# Side chains at a shared strand: a minibinder for a fungal AA1-like domain

The target is an AA1-like domain-containing protein from Mycenaceae: MKPSTSLAALLSLASAVVSSTIPARGISSCKAEDRVLVESHTVTAGGHEFTVSTKACSADVLTAVGVNKRQVFNSCAAGETTFFTCVTNQGAGPLMSDCTALSAAIVAADEQPGEPTLFTVSPQFVQEFSLGTCLYAWINQNPVGGATLQCSYSYVTSDLAFNLDNSCIKAGDTGGFTSVSNPQLVPASLEWNFEVLHS

The starting design is a minibinder of 80 residues: MLELVLEYKRQSGYRPTKDLEKRKKEAEKIKKFYEERGFTVEVEFDEEDKEFELDVYDKDGNLVLEVTVRSNGEVFQRIH

Predicted structure:
Amino acid sequence: MKPSTSLAALLSLASAVVSSTIPARGISSCKAEDRVLVESHTVTAGGHEFTVSTKACSADVLTAVGVNKRQVFNSCAAGETTFFTCVTNQGAGPLMSDCTALSAAIVAADEQPGEPTLFTVSPQFVQEFSLGTCLYAWINQNPVGGATLQCSYSYVTSDLAFNLDNSCIKAGDTGGFTSVSNPQLVPASLEWNFEVLHS
Amino acid sequence: MLELVLEYKRQSGYRPTKDLEKRKKEAEKIKKFYEERGFTVEVEFDEEDKEFELDVYDKDGNLVLEVTVRSNGEVFQRIH
Repeated sequence: MKPSTSLAALLSLASAVVSSTIPARGISSCKAEDRVLVESHTVTAGGHEFTVSTKACSADVLTAVGVNKRQVFNSCAAGETTFFTCVTNQGAGPLMSDCTALSAAIVAADEQPGEPTLFTVSPQFVQEFSLGTCLYAWINQNPVGGATLQCSYSYVTSDLAFNLDNSCIKAGDTGGFTSVSNPQLVPASLEWNFEVLHS
Repeated sequence: MLELVLEYKRQSGYRPTKDLEKRKKEAEKIKKFYEERGFTVEVEFDEEDKEFELDVYDKDGNLVLEVTVRSNGEVFQRIH
């Protein structure tokens, strides 16, 4: 019987692991650990299966459902992403091969006839894509009641994920993130973040 | 360090550009931002790649952030 020895060792290891894997995942207000799953499904394309998930940034977002604006801004039009940040001290990073497979599968799914080319994210919600160890997360940082944002799958794969995968994940970093550089472009703030992290 | 990186991003009005003088000004703004907050920043210009490279050190001399303003104007950072 090993309950006492195992419990003490697990608590010590859990504390170290938690402190090394979560705090620098690139988003200060929509932490991965706080996200609440709303919907999830799988997609098969390009010889791979990946998961698409819609999450709220916190349980408070779900209970404080306000009237979100019906106006939708395409926030992934040209030239807005200027800062790409790699993180190196956050425990295990995603495998580059999983990120390569994920981005290729998203491209293949996007190219299917009749499929939407844009995805839409409500304020304080997240659109996640995952395959194996690789997680892409696109977060609408606007407060509840703010603007709904839209991004294209092609911008996510050919620009956001491409840069972070090749600059951060390929180098062995534990993750990467980028965000909109100019939230003053419209009266309703255009504020979003994109992350590549271990799933 | 992550909080400071995010703080700079929110107040930055920088748009990617190949213009050397605008990229130099962005590197100088980044240096000033961290120096005002107690960090030591060393800036170099890489003549071969035409990019500005910044190393940010905390008060104990540890490298905590690397920043590169690339020739295409994109800013890449690595948090240590």

The site centers on target residues T82 to T88. The binder's fourth strand pairs with this stretch through backbone hydrogen bonds from V75, Q77 and I79. Because side chains alternate along a strand, the pairing has two faces. On one, binder E74, F76 and R78 meet target F84, C86 and the helix bearing D159, N163 and S167. On the other, the binder's first helix covers target F83, F177 and S179, and the loop after it reaches target T82.

All structures and binding effects here come from computation rather than measurement. Each variant is compared with the parent, meaning the best design so far.

## The paired strand and the neighboring loop

The first variant combines Y14I with V75N and is less likely to bind, by the model. Both new side chains still rest against target F83, and binder N75 keeps the backbone bonds to target T82 and F84. Nearby, binder F76 trades target N163 for C86, and binder Q77 gains contact with target F83. A polar amide may be a poor neighbor for a phenyl ring, but losing the tyrosine could also matter. Neither replacement is kept.

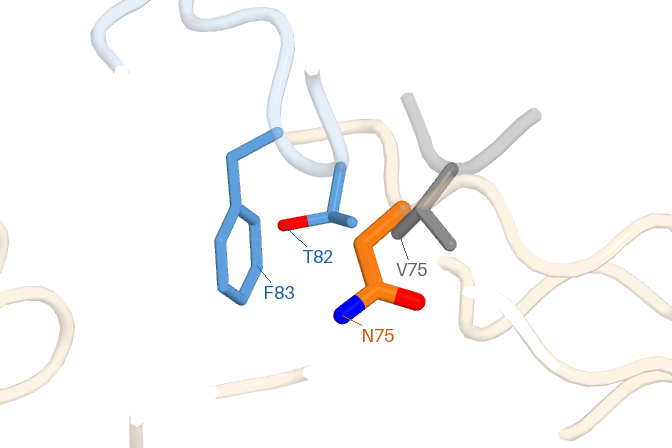
V75N beside target T82 and F83, with the old side chain in gray, the new one in orange and target residues in blue. Dashes in these pictures mark polar contacts in a single prediction; the text counts only contacts that most of the models share.

V75I alone leaves the modelled likelihood of binding about the same. Isoleucine, like valine, is hydrophobic and β-branched, which suits a strand, and it preserves both the backbone pairing and the contact with target F83. The extra carbon brings no evident benefit, so the parent keeps valine.

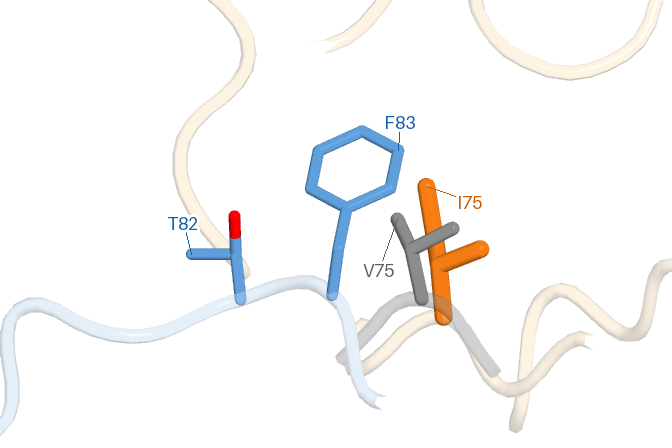
V75I with target T82 and F83.

Together, P16A and R78K are strongly favored by the calculation. In the binder's loop, proline lies against target T82, whereas alanine forms a hydrogen bond to it through the backbone. Binder Y14 now touches that threonine too. On the strand, lysine retains arginine's contact with target C86 and its salt bridge to target D173, and also nestles against that aspartate. It gives up the contact with target T88 and a hydrogen bond to the backbone of target S167.

Removing the proline ring may let the loop settle better, and the shorter lysine may fit its acidic partner better, but their contributions cannot be separated. Both replacements pass into the new parent.

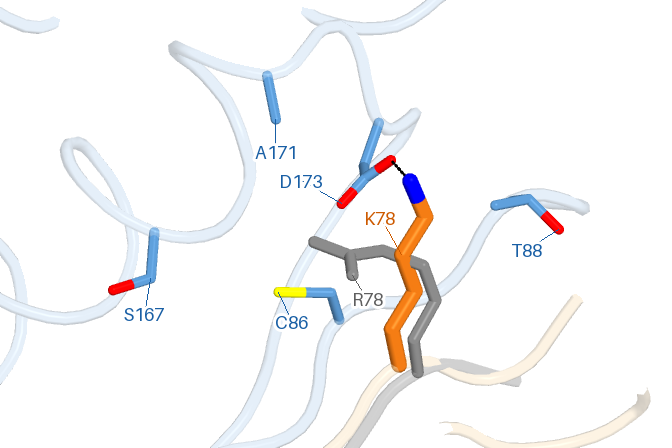
R78K among target C86, T88, S167 and D173.

With V75F and F76N, the design is far less likely to bind, by the model. In the parent, binder V75 sits against target F83, while binder F76 spans target F84, N163 and S167. The variant cannot be placed reliably on the target, so there are no new contacts to interpret. Crowding on one face of the strand and lost packing on the other are both plausible. The parent stands.

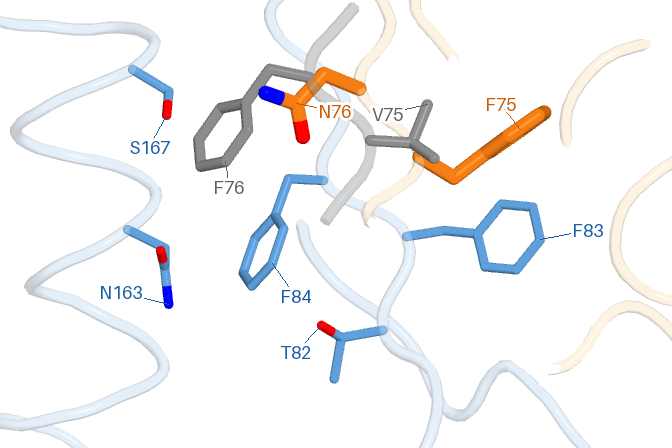
V75F and F76N with target T82, F83, F84, N163 and S167.

Pairing Y8F with F76N is heavily disfavored by the calculation. Binder residue 8 loses only a hydroxyl and stays against target F83. Binder N76, however, only grazes target F84 and S167 and no longer reaches N163, and binder R70 loses a hydrogen bond to target S167. Since two large setbacks share F76N, the missing ring is a reasonable suspect, although neither variant isolates it. This pair is also dropped.

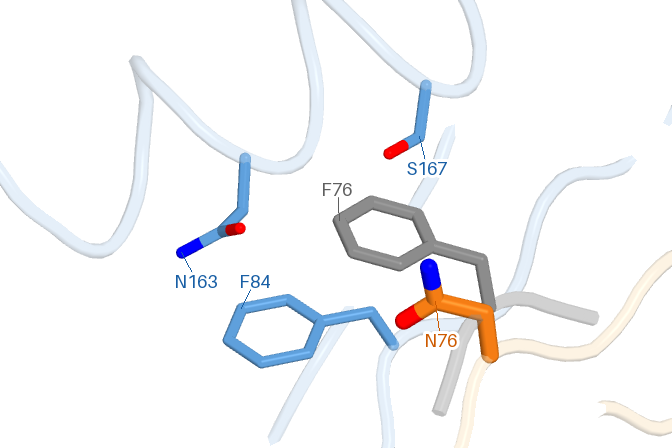
F76N facing target F84, N163 and S167.

E74R makes the design more likely to bind, by the model. Both side chains lie against target F84, but glutamate holds a negative charge near target D159, whereas arginine forms a salt bridge with it. Turning repulsion into attraction while keeping the packing is the probable explanation. The parent now carries P16A, E74R and R78K.

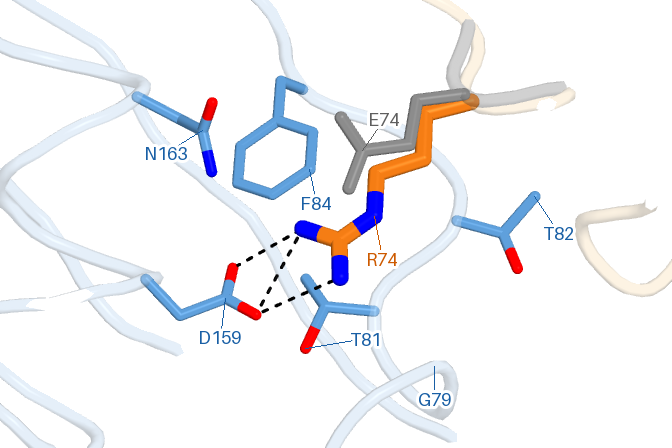
E74R near target T81, T82, F84, D159 and N163.

## The first helix and the loop beyond it

V5N is neither favored nor disfavored by the calculation. Valine only brushes target T85, and asparagine is similarly marginal against target T85 and F177. Binder K9 meanwhile shifts its hydrogen bonding from target S179 to T85. Position 5 seems to contribute little to the interface, and valine stays.

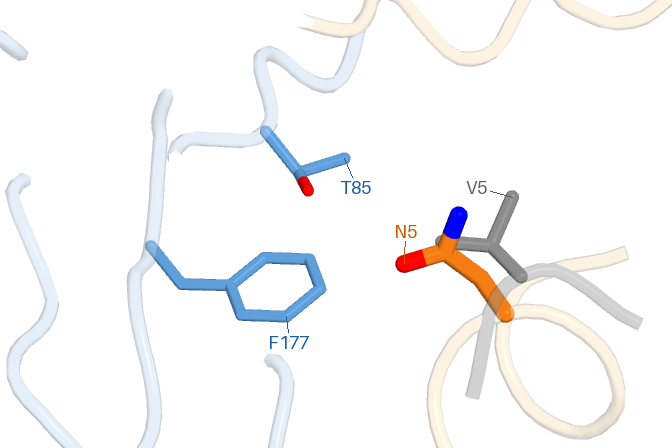
V5N beside target T85 and F177.

The Y8W variant is about as likely to bind as the parent, by the model. Tryptophan leans on target F83 as tyrosine does, and its larger ring system finds no further partner. A single ring appears sufficient here, and the replacement is not adopted.

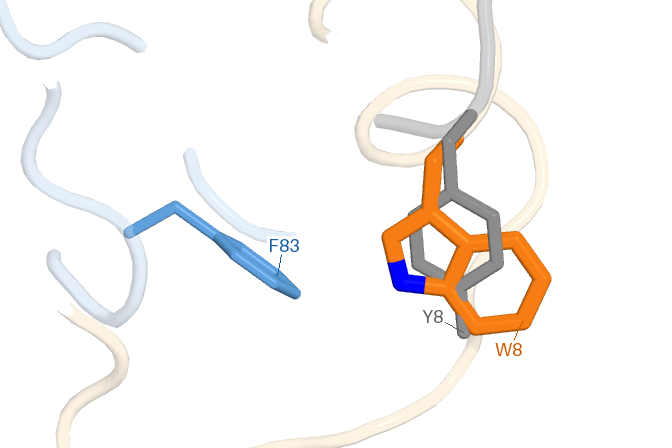
Y8W next to target F83.

The calculation has no clear preference for or against L6E. Leucine's hydrophobic contact with target F177 gives way to a hydrogen bond between glutamate and target S179. The gain may roughly offset the loss, as can happen where aromatic and polar surfaces adjoin. The parent retains leucine.

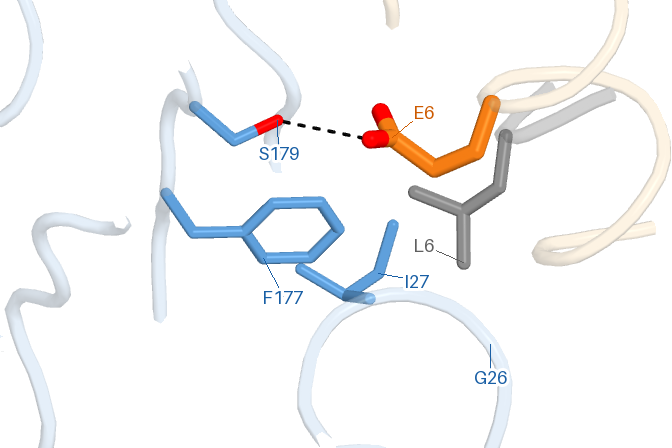
L6E with target I27, F177 and S179.

R15K makes binding no more or less likely, by the model. Either side chain has only a glancing contact with target T82, and the positive charge is conserved, so the target probably sees little difference. Arginine remains in the loop.

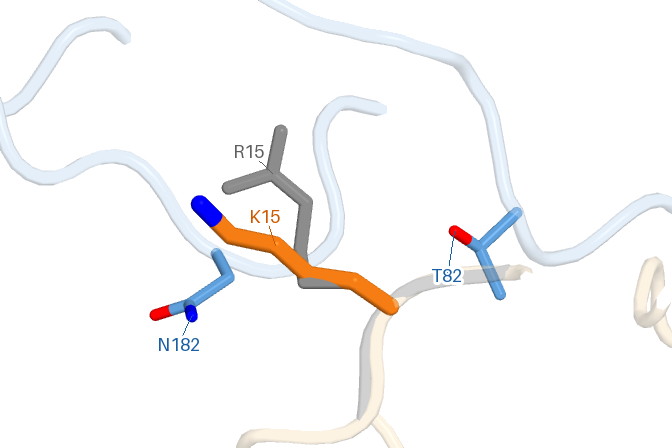
R15K near target T82 and N182, with the old binder superimposed on the new pose.

## Around target F83

Q77M comes out level with the parent in the calculation. Glutamine touches target T85 and hydrogen-bonds to it, while methionine lies against target F83 instead. Binder R74 also loses its contact with target F84. The backbone bonds from position 77 to target F84 and C86 survive, which may explain why either side chain serves. Glutamine is kept.

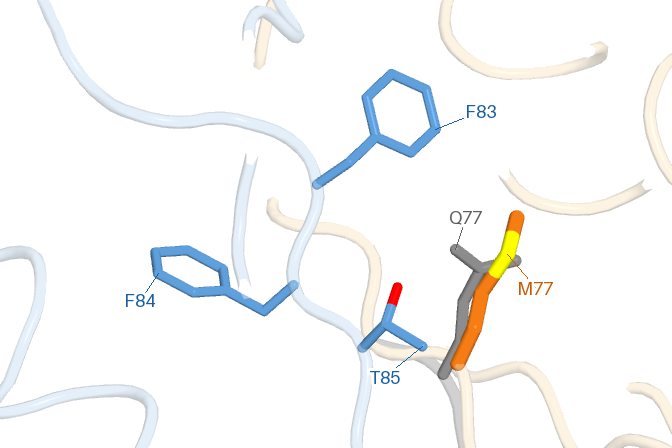
Q77M alongside target F83, F84 and T85.

V75I, made this time in the current parent, is again neither favored nor disfavored. Strand pairing and the contact with target F83 persist, although binder Y14 slips off that ring. Seeing the same result in two backgrounds suggests that valine and isoleucine are nearly interchangeable here. The parent is unchanged.

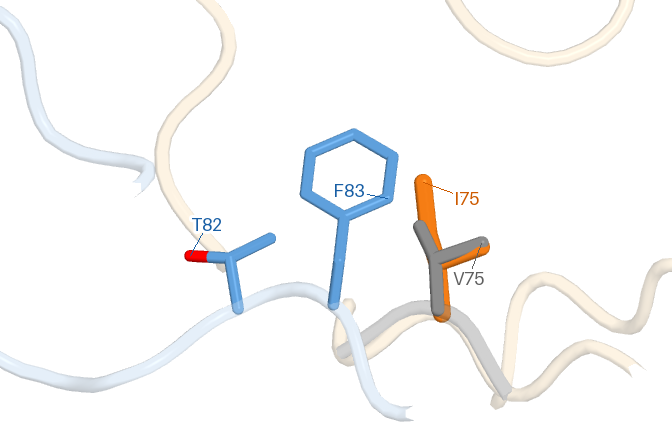
V75I beside target T82 and F83.

The calculation favors K9I. Lysine lies across target F83 and S179 and hydrogen-bonds to the serine's side chain and backbone. Isoleucine gives up those bonds but keeps both packing contacts, and its own backbone bonds to target S181. Elsewhere, binder R10 gains contact with target S189, binder Y14 leaves target F83, and binder R70 loses its bond to target S167.

A compact hydrophobic side chain may suit this partly aromatic surface because it avoids the cost of stripping water from a charge. Hydrogen bonds at an interface do not always repay that cost. K9I joins the parent.

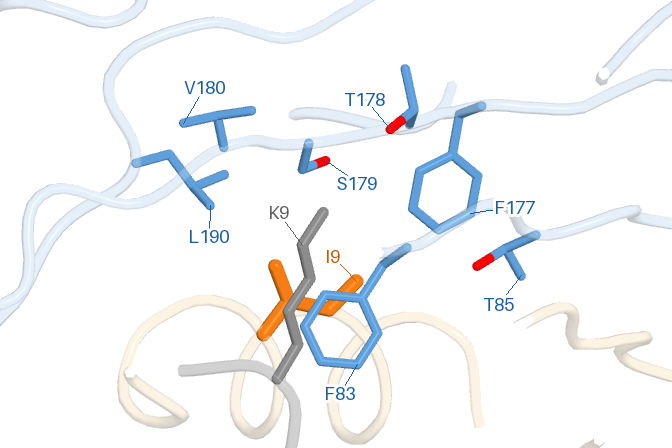
K9I among target F83, T85, F177, S179 and L190.

## The binder's loops

K59E leaves the design about equally likely to bind, by the model. Neither residue makes a lasting contact with the target, so the charge reversal presumably has no partner to act on, unlike the one at binder position 74. Lysine is retained.

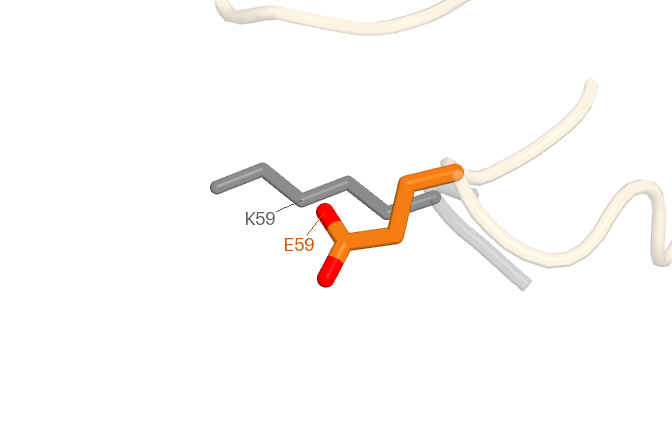
K59E, with no target residue near enough to be drawn.

R15K, now in the parent carrying K9I, is once more neutral in the calculation. Both residues merely skim target T82, and a new contact between binder L6 and target I27 brings no clear advantage. The replacement is not carried forward.

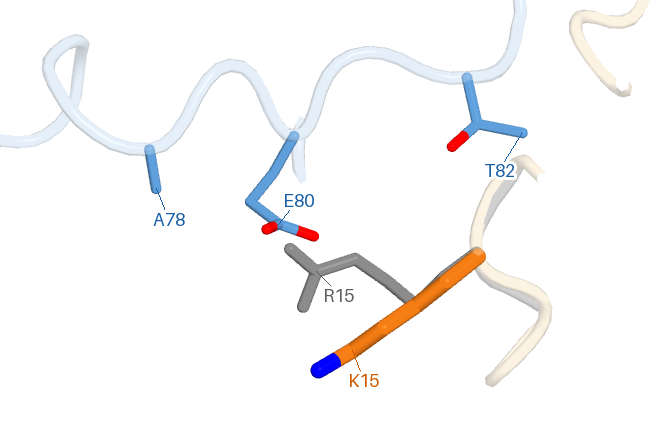
R15K with target A78, E80 and T82.

## The whole interface

The best design carries K9I, P16A, E74R and R78K, and by the model it is far more likely to bind than the start. Its interface is predicted with confidence. In it, binder R74 forms salt bridges with both target E80 and D159, and binder R10 lies along target A188, S189 and L190.

Its sequence is: MLELVLEYIRQSGYRATKDLEKRKKEAEKIKKFYEERGFTVEVEFDEEDKEFELDVYDKDGNLVLEVTVRSNGRVFQKIH

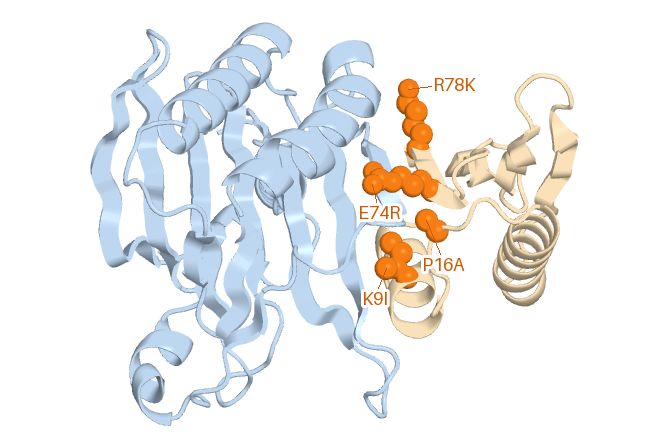
The final complex, with the target in pale blue, the binder in pale orange and side chains that differ from the start as orange spheres.

Against this target, the predictions favor a binder strand whose backbone pairs along target T82 to T88. On one face, they favor positive side chains at binder positions 74 and 78, opposite target D159 and D173, with phenylalanine between them at 76. On the other, they favor valine or isoleucine at binder position 75 and hydrophobic isoleucine at 9, both against target F83. Alanine at binder position 16 and lysine at 78 are preferred as a pair over proline and arginine. Binder positions 5, 6, 8, 15, 59 and 77 each tolerate the single replacement tried.

The predictions argue against an acidic side chain near target D159. They also caution against asparagine at binder position 75 or 76 and a bulky ring at 75, although that evidence comes only from combined replacements.